A binder for this site on a GNAT family acetyltransferase from Bacillaceae has to cover aromatic and charged side chains that lie close together. A helix presents phenylalanines among glutamates, arginine and lysine, and next to it the N-terminal strand offers small residues and exposed backbone. The chemical problem is to bury the rings without leaving nearby charges short of water or a partner.

Target sequence: MNYSTASLKGEDLVSCVELFRTIFQSAPWLESWSVPAVEERLRDLMNTPKSFGLALYAEGKMIGFTIGNSRRTSGGWNFYIAEFCIDNRLQGRGAGSFLMRSLEEFLEEKGVSSINLLTSHAGDAADFYIKNGFVEKENRIVMVKQT

The binder is an antibody Fv, with its heavy chain (HC) and light chain (LC) each numbered sequentially. Residues labelled HC or LC are the binder's, and unlabelled ones are the target's.

Starting Fv: VH: QVQLQQSDAELVKPGASVKISCKASGYDFSSKFYHWAKQKPEQGLEWIGYIDAYSGITKYNEKFKGKATLTADKSSSTAYMQLNSLTSEDSAVYFCKRGNVLHWGQGTTLTVSS VL: DIQMTQSPASLSVSVGETVTITCRASENIQIWLAWYQQKQGKSPQLLVYAASTLKDGVPSRFSGSGSGTQYSLKINSLQSEDFGSYYCQHYTSPPFTFGGGTRLEIK

Modelled complex:
């Protein structure tokens, strides 16, 4: 498979919305997303301070994308991956790892020294990130309060 | 500290092939992309293509498809560019670089002369 | 392919002057543009990336600006070591084309 990436632009939003819904309404996530809700989420991510994203292409078709933003920390710059998704039909074929390596090329240029994200223990998502050099931080937890 | 060391200048005859090397040191070679560029004397730069050293996936400028072949050898931390069917138009300085913009090799001068 | 039009092609100036070099992209490249300096016989060296971010160690008399399709490199109070060639390059998507270059010469 011959992949390439390009920086995300505003005109990519429609394609990202369609792809996002296709991926996350399917197994294993099975989420219910309206078009307006996805559009709002992705537009807000694109407009977040220090936002950056990449689109992944195979044979001229967008097959995945990632969006995140850089955050100042006491130890330097950290990049938070807010969305990272690959067309379900192409998972396990190196597409996600190629997108990750492409992202790292841009992040090195920006002086980013660490990348973090939130992911589920369920499914293959954690295994993918471990394969790509991430480590689980067991001394951190996610706290939720219903309001 | 990143360093890219390219192979020495080459003088070759038309019709031959040449393989230019770019040896990386100071970091994990296989986690990076390596790009190549051409510069004819007193002229501008042309982007040739890149290789993802991890997967071997390449992307070429259409102008150089069939002319250039990019490979990477993880065991020696070396990226290679082979140029085929050389003509005088291929006489140039060739640079390797790591990543989109950051680190450039010192250049390799290729002279194609009958 | 995105074409990069760089101007001027050459410029003859004196030490202490301020110069501006421009690049125009044939389509929107957002901010994904780099500026390089190249001394005769040497490899290009990065000055600016992401249109306006100065690489560490580059003197503050260099500055980049622009977005969309129009970009500039400015050199304030030119120094003798600043003479040489300058190139822009976009890196939004392959092919990552360069501008035609600007040769900056001492008057």
């Amino acid at each position: 498979m011959n992949y390439s990436t390009a920086s995300l632009k505003g005109e990519d939003l429609v394609s990202c919305v369609e792809l996002f819904r296709t991926i996350f309404q399917s197994a294993p996530w099975l989420e219910s997303w309206s078009v307006p809700a996805v559009e709002e989420r992705l537009r807000d991510l694109m407009n977040t301070p220090k936002s950056f994203g990449l689109a992944l292409y195979a044979e001229g078709k967008m097959i995945g994308f990632t969006i995140g933003n850089s955050r100042r920390t006491s130890g330097g710059w950290n990049f938070y991956i807010a969305e990272f998704c690959i067309d379900n039909r192409l998972q396990g074929r190196g597409a996600g790892s190629f997108l990750m390596r492409s992202l790292e090329e841009f992040l090195e240029e920006k002086g980013v020294s660490s990348i973090n994200l939130l992911t589920s223990h369920a499914g293959d998502a954690a295994d993918f990130y471990i394969k790509n050099g991430f480590v689980e931080k067991e001394n951190r937890i996610v706290m939720v309060k219903q309001t | 500290q990143v360093q890219l060391q390219q192979s020495d200048a080459e003088l070759v005859k038309p019709g031959a092939s040449v393989k230019i090397s770019c040896k990386a040191s100071g970091y994990d070679f296989s986690s990076k992309f390596y790009h190549w560029a051409k510069q004819k004397p007193e002229q501008g730069l042309e982007w040739i293509g890149y290789i993802d050293a991890y997967s071997g996936i390449t992307k070429y400028n259409e102008k150089f498809k069939g002319k250039a072949t990019l490979t990477a050898d993880k065991s020696s931390s070396t990226a290679y560019m082979q140029l085929n069917s050389l003509t005088s138009e291929d006489s140039a300085v060739y640079f390797c670089k790591r990543g989109n913009v950051l680190h450039w090799g010192q250049g390799t001068t290729l002279t194609v002369s009958s | 392919d995105i074409q990069m039009t760089q101007s001027p092609a050459s410029l003859s100036v004196s030490v202490g002057e301020t110069v501006t070099i421009t690049c125009r992209a044939s389509e929107n490249i957002q901010i994904w543009l780099a500026w390089y300096q190249q001394k005769q016989g040497k490899s290009p060296q990065l000055l600016v990336y992401a249109a306006s971010t100065l690489k560490d160690g580059v003197p503050s008399r260099f500055s980049g600006s622009g977005s969309g399709t129009q970009y500039s490199l400015k050199i304030n109070s030119l120094q003798s070591e600043d003479f040489g060639s300058y190139y822009c390059q976009h890196y939004t998507s392959p092919p990552f084309t360069f501008g035609g270059g600007t040769r900056l010469e001492i008057k």

Every structure and every verdict on binding here comes from computation, with no experimental measurement behind it. Each mutant is made from and compared with the parent, the best design so far, which changes only when a mutant improves on it.

## Mutant 1

The substitutions are HC I57L + LC Y49K. In the parent, HC I57 in CDR-H2 rests against Y3 and F98, while the framework residue LC Y49 lies on E109 and hydrogen-bonds to its backbone. The pair is predicted to be very harmful. No reliable binding mode emerges. Leucine branches differently from isoleucine and lysine lacks tyrosine's flat ring, so either could spoil the fit.

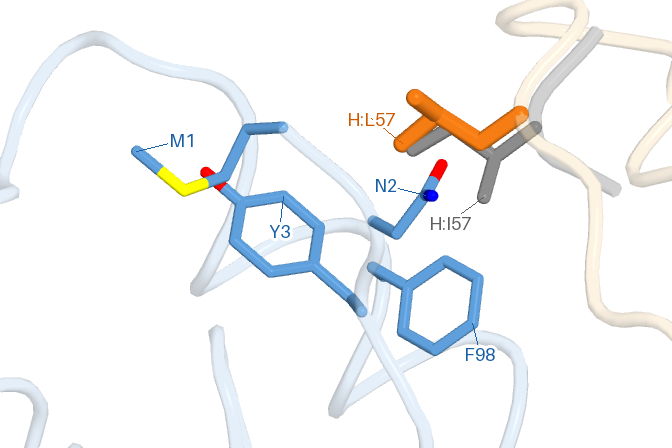
HC I57L near target M1, N2, Y3 and F98, with the old side chain gray, the new one orange and target residues blue. The close-ups each come from a single predicted structure, whose polar contacts are dashed; the text follows the consensus of the predictions, so the two can differ.

## Mutant 2

HC N100F + LC Y91N replaces a CDR-H3 asparagine that hydrogen-bonds to E109 and a CDR-L3 tyrosine that contacts F106. This mutant is predicted to be harmful. Both new residues make backbone-mediated hydrogen bonds around E109 and K110, but the Fv shifts: HC F33 leaves F98 and R101 for E109, and HC D52 loses F98. The new polar contacts probably do not repay the lost packing.

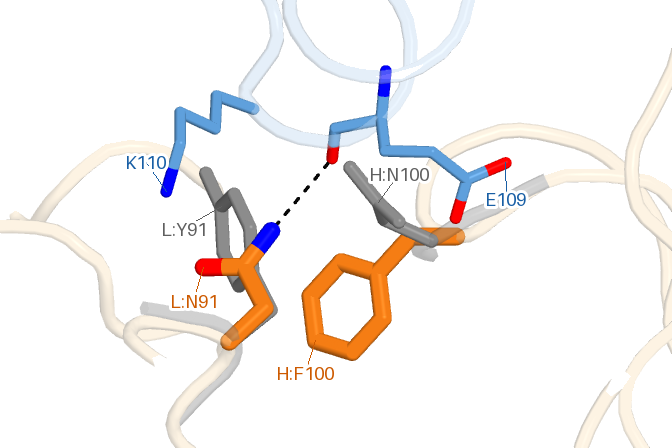
HC N100F + LC Y91N beside E109 and K110, with the parent overlaid on the mutant's pose.

## Mutant 3

HC I57L + HC G99R alters the isoleucine on Y3 and F98 together with a CDR-H3 glycine that grazes E105. The prediction is that this is strongly harmful, and the Fv has no dependable placement. Arginine could pair with E105 in principle, but may not fit where glycine sits. Leucine at HC 57, shared with mutant 1, is also suspect.

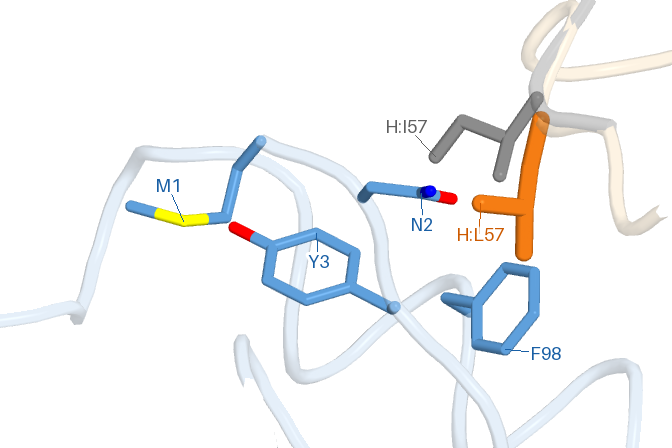
HC I57L near M1, N2, Y3 and F98, with the mutant overlaid on the parent's pose.

## Mutant 4

In HC I57A + LC S93R, the old residues contact Y3 and F98 (HC I57) and A6 (LC S93, in CDR-L3). These substitutions are predicted to be very harmful. HC A57 hardly reaches F98, and LC R93 stays on A6 but brings a positive charge close to K9. Lost hydrophobic contact and charge repulsion are both plausible causes.

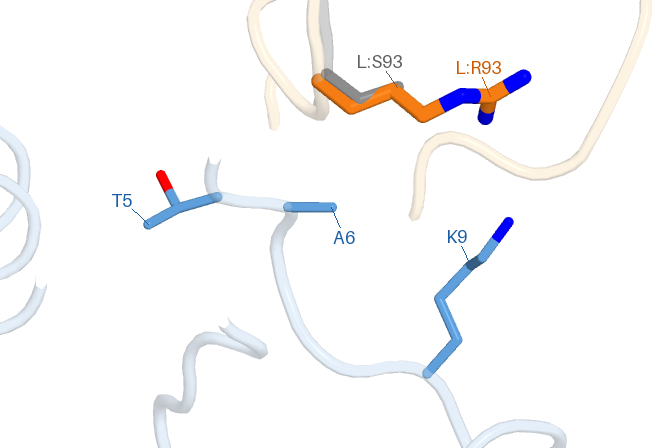
LC S93R with T5, A6 and K9.

## Mutant 5

HC F33I + HC N100Y changes the CDR-H1 ring that lies across F98, R101 and E105, plus the asparagine bonded to E109. A severely harmful effect is predicted, with no trustworthy pose. Isoleucine is hydrophobic but may not span the helix surface as a flat ring does, and tyrosine may crowd CDR-H3.

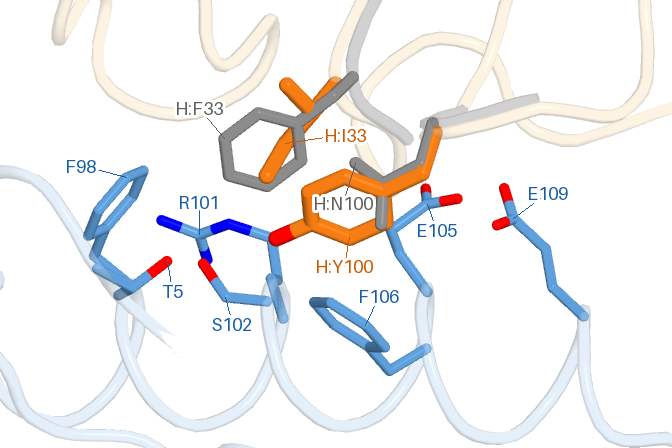
HC F33I + HC N100Y among T5, F98, R101, S102, E105, F106 and E109.

## Mutant 6

HC Y54S + LC Y49F replaces two tyrosines, one in CDR-H2 against R101 and the other on E109, bonded to its backbone. The pair is predicted to be helpful and becomes the parent. HC S54 still touches R101, and LC F49 keeps a ring on E109 without the hydrogen bond. That bond and the large side chain at HC 54 thus seem dispensable, though the contacts do not explain the gain.

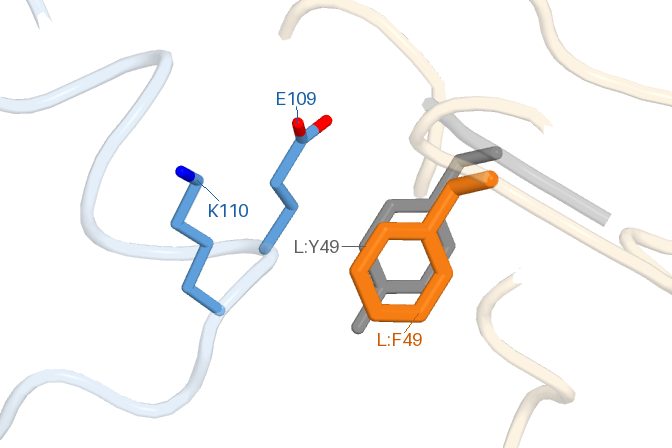
LC Y49F next to E109 and K110.

## Mutant 7

The substitutions are HC S54W + LC Q30Y. HC S54 touches R101, while LC Q30 in CDR-L1 lies against K9 and hydrogen-bonds to S7 and the L8 backbone. Together they are predicted to be highly harmful, leaving the binding mode undefined. Tyrosine probably cannot reproduce the glutamine amide's bonds. Tryptophan may also fit poorly, although the starting design accommodates a tyrosine at HC 54.

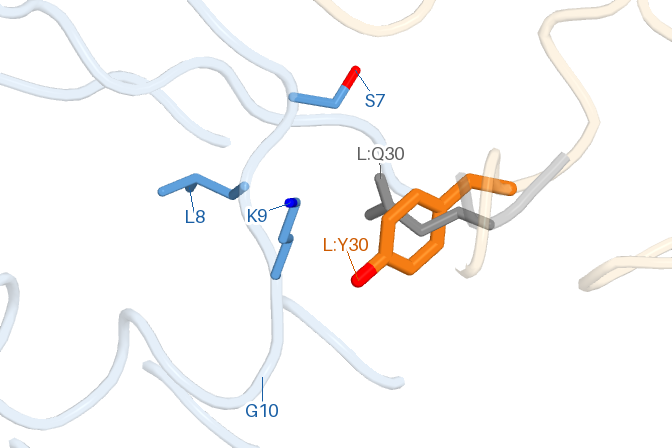
LC Q30Y alongside S7, L8, K9 and G10.

## Mutant 8

HC F33R + LC P94G exchanges the ring that now covers F98, R101, S102 and E105, and a CDR-L3 proline that brushes T5. This combination is predicted to be very harmful. The model finds no convincing complex. Arginine would put a charge beside F98 and R101 where a nonpolar ring sat, and glycine may loosen CDR-L3.

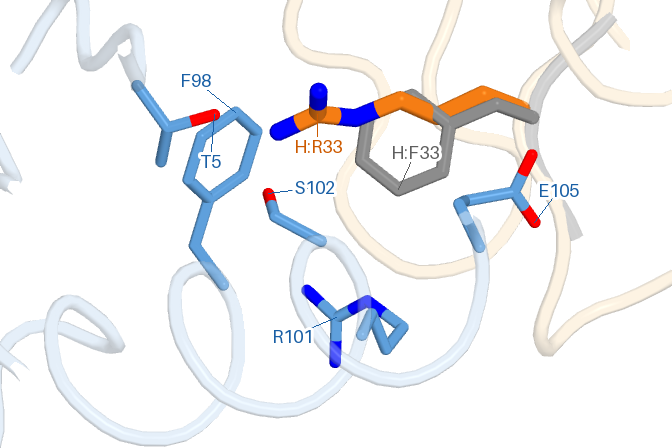
HC F33R with T5, F98, R101, S102 and E105, the mutant overlaid on the parent's pose.

## Mutant 9

HC V101N + LC Y91V changes two neighbours of E109. HC V101 rests on it, and in this parent LC Y91 hydrogen-bonds to it as well as packing against it and F106. The result is predicted to be strongly harmful. HC N101 scarcely meets E109, and LC V91 sits on E109 and K110, away from F106. The Fv moves, gaining a salt bridge from HC K97 to E109 but pulling HC F33 and HC D52 off F98. As in mutant 2, the LC 91 ring may be needed to hold the pose.

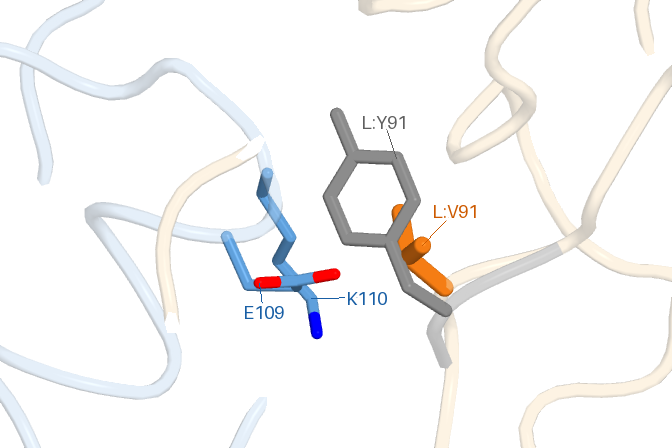
LC Y91V by E109 and K110, with the parent overlaid on the mutant's pose.

## Mutant 10

In HC K59F + LC W32I, the old CDR-H2 lysine contacts S4, and the CDR-L1 tryptophan lies against F52, F106 and K110. The mutant is predicted to be helpful and takes over as the parent. HC F59 keeps the S4 contact, whereas LC I32 only skims S7, F52 and F106, and LC Q30 loses its bond to S7. These thinner contacts do not account for the improvement. Phenylalanine may be cheaper to bury than lysine, or the smaller isoleucine may let the Fv settle better.

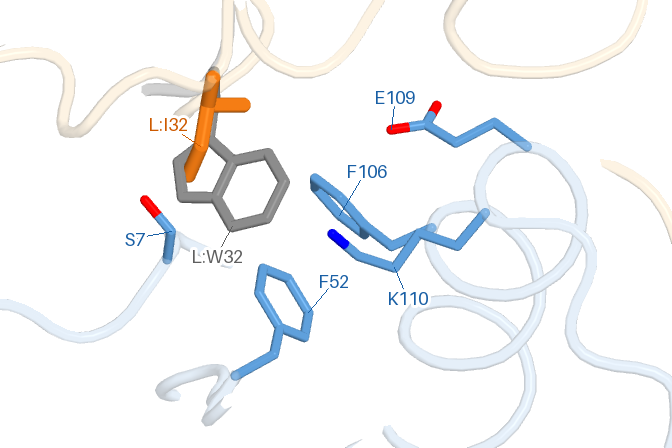
LC W32I facing S7, F52, F106, E109 and K110.

## Mutant 11

HC R98Y + HC L102E replaces the CDR-H3 arginine that forms a salt bridge with E108 and the leucine that lies over E108 and E109. Prediction marks this as very harmful. Neither new residue keeps a stable contact with the target. Removing a positive charge and adding a negative one probably suits this acidic patch poorly.

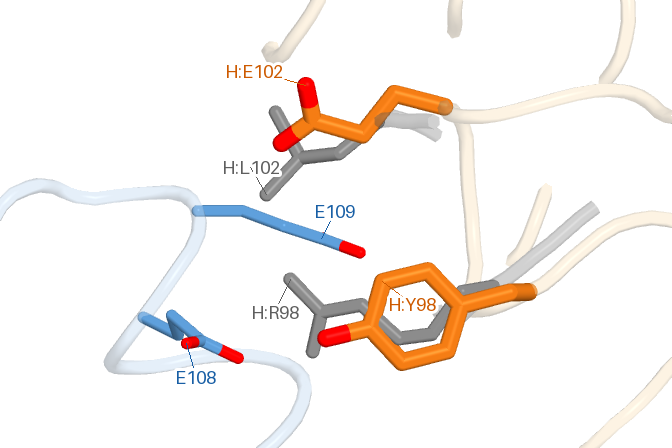
HC R98Y + HC L102E opposite E108 and E109.

## Mutant 12

The substitutions are HC N100Y + LC Y91R. HC N100 now only grazes E105, F106 and E109, while LC Y91 contacts F106 and bonds to E109. They are predicted to be severely harmful. HC Y100 packs against E109 and HC H35 gains a hydrogen bond to E105, but LC R91 makes only glancing contacts and HC L102 loses E109. Even near glutamates, a positive charge seems a poor replacement for the tyrosine.

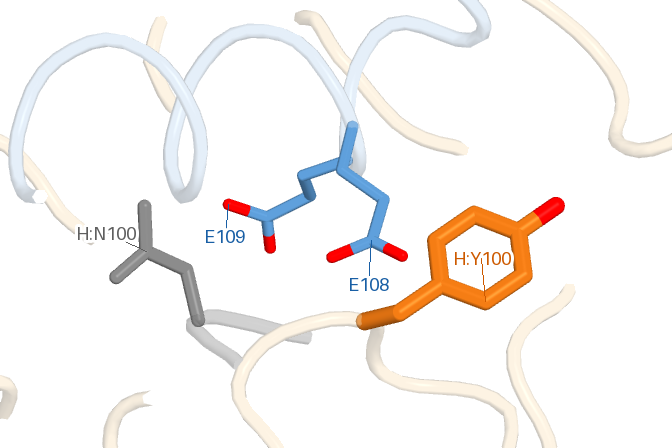
HC N100Y near E108 and E109, with the parent overlaid on the mutant's pose.

## Mutant 13

HC F33R + LC T92Q alters the ring over F98, R101, S102 and E105, and a CDR-L3 threonine whose backbone hydrogen-bonds to that of S7. The effect is predicted to be very harmful, and no credible pose results. A backbone bond need not depend on the side chain, so suspicion falls mainly on HC F33R, shared with mutant 8.

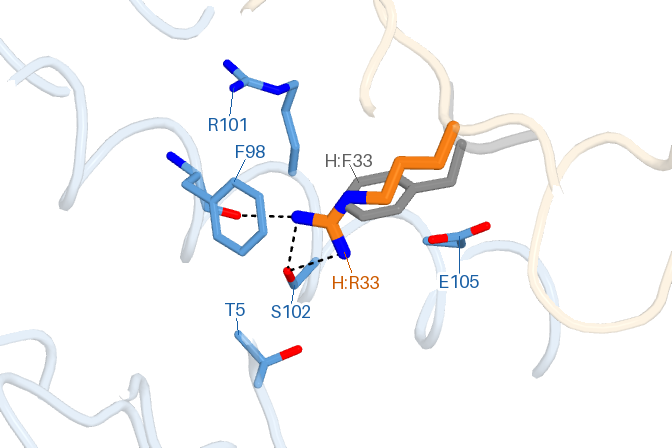
HC F33R among T5, F98, R101, S102 and E105.

## Mutant 14

HC F33N + HC Y50L changes the same phenylalanine and a CDR-H2 tyrosine that lightly touches Y3, S4, T5 and F98. This pair is predicted to be highly harmful. The Fv cannot be placed with confidence. Hydrophobic, charged and polar replacements at HC 33 now share this result, which suggests that the ring itself matters, though each comes with a second substitution.

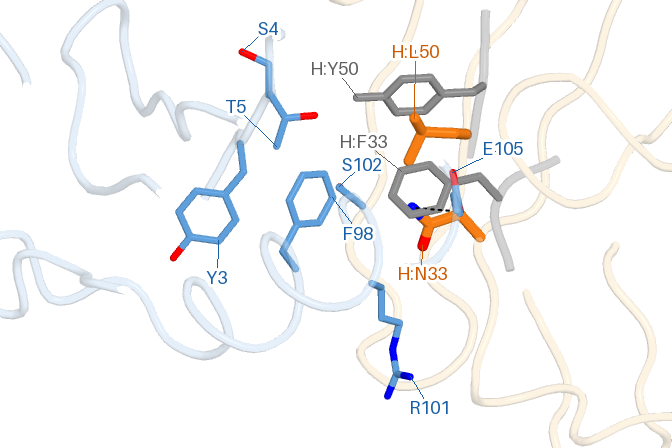
HC F33N + HC Y50L with Y3, S4, T5, F98, R101, S102 and E105.

## Mutant 15

HC R98L + LC Y91N replaces the salt-bridge partner of E108 and the tyrosine on F106 and E109. A strongly harmful outcome is predicted. HC L98 has no lasting target contact, LC N91 barely reaches the target, and HC L102 comes off E109. LC I32 gains contact with F106, but that apparently cannot make up for the missing charge pair and ring.

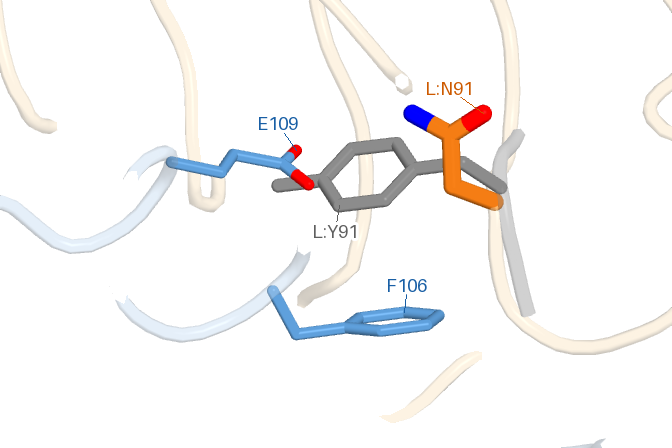
LC Y91N beside F106 and E109.

## Mutant 16

In HC S55D + LC S93T, one serine skims F98 and R101 from CDR-H2 and the other rests on A6. The mutant is predicted to be very harmful. Yet HC D55 forms a salt bridge with R101, HC S54 hydrogen-bonds to it, HC Y50 packs against F98, and LC T93 retains A6. The contacts leave the loss unexplained, though a second carboxylate near HC D52 could be costly to bury.

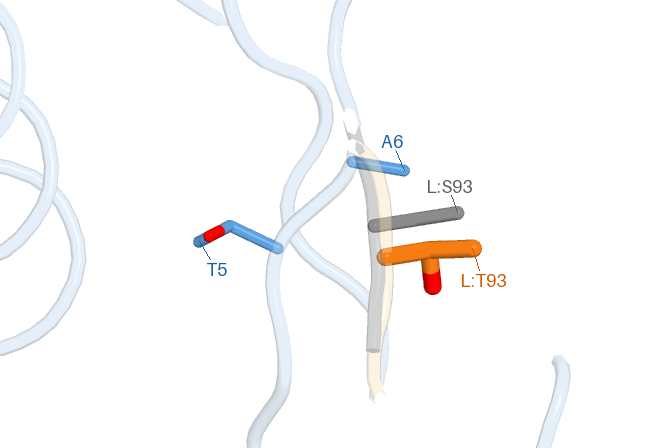
LC S93T next to T5 and A6.

## Mutant 17

HC S31M + HC L102I exchanges a CDR-H1 serine that brushes R101 and E105, and the leucine over E108 and E109. The pair is predicted to be harmful. HC M31 gains contact with R101, but HC I102 keeps only E109. Leucine's shape may be what lets it cover both glutamates.

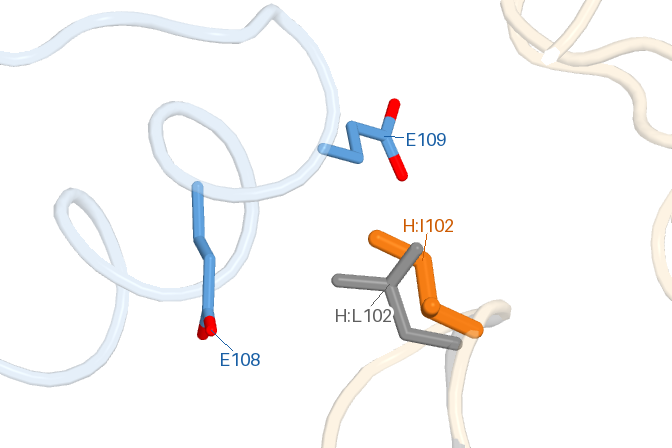
HC L102I against E108 and E109.

## What the target favors

The best design is mutant 10, which carries HC Y54S + HC K59F + LC W32I + LC Y49F. Its modelled interface is confident, and its predicted binding is far better than that of the starting Fv.

Final Fv: VH: QVQLQQSDAELVKPGASVKISCKASGYDFSSKFYHWAKQKPEQGLEWIGYIDASSGITFYNEKFKGKATLTADKSSSTAYMQLNSLTSEDSAVYFCKRGNVLHWGQGTTLTVSS VL: DIQMTQSPASLSVSVGETVTITCRASENIQIILAWYQQKQGKSPQLLVFAASTLKDGVPSRFSGSGSGTQYSLKINSLQSEDFGSYYCQHYTSPPFTFGGGTRLEIK

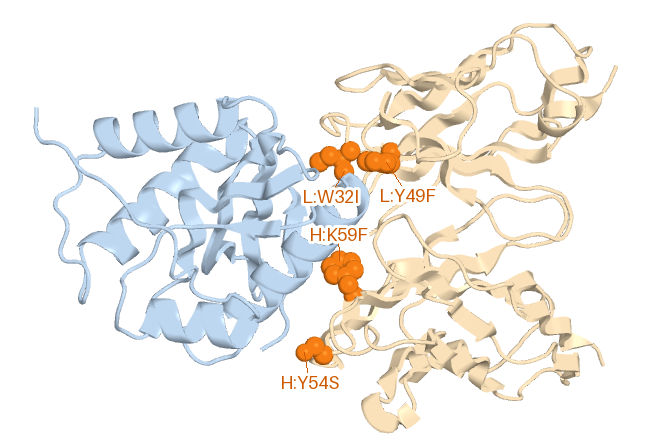
The whole final complex, with the target pale blue, the binder pale orange and side chains that differ from the start as orange spheres.

Because substitutions come in pairs, preferences at single positions are inferences. Along the helix, the predictions favor phenylalanine at HC 33 across F98, R101, S102 and E105, isoleucine at HC 57 against Y3 and F98, and tyrosine at LC 91 on F106 and E109. The charges there are met by HC D52 at R101 and by HC K32 and HC R98 at E108. Nonpolar HC V101, HC L102 and LC F49 lie against E109.

Near the target's N terminus, the favored design uses backbone hydrogen bonds from LC T92 to S7 and LC N28 to K9, the LC Q30 amide on the L8 backbone, and a salt bridge from LC E27 to K9. It keeps a small serine at LC 93 on A6 and places HC F59 on S4. Large aromatics appear unnecessary at HC 54 and LC 32.

The predictions argue against giving up the rings at HC 33 and LC 91, reshaping HC I57 or HC L102, removing the charge of HC R98, and adding bulk at HC 99 or HC 100. They also disfavor a positive charge beside K9 or a negative one facing E108 and E109. An extra hydrogen bond or salt bridge does not by itself improve predicted binding, least of all when the Fv slides off F98 to make it.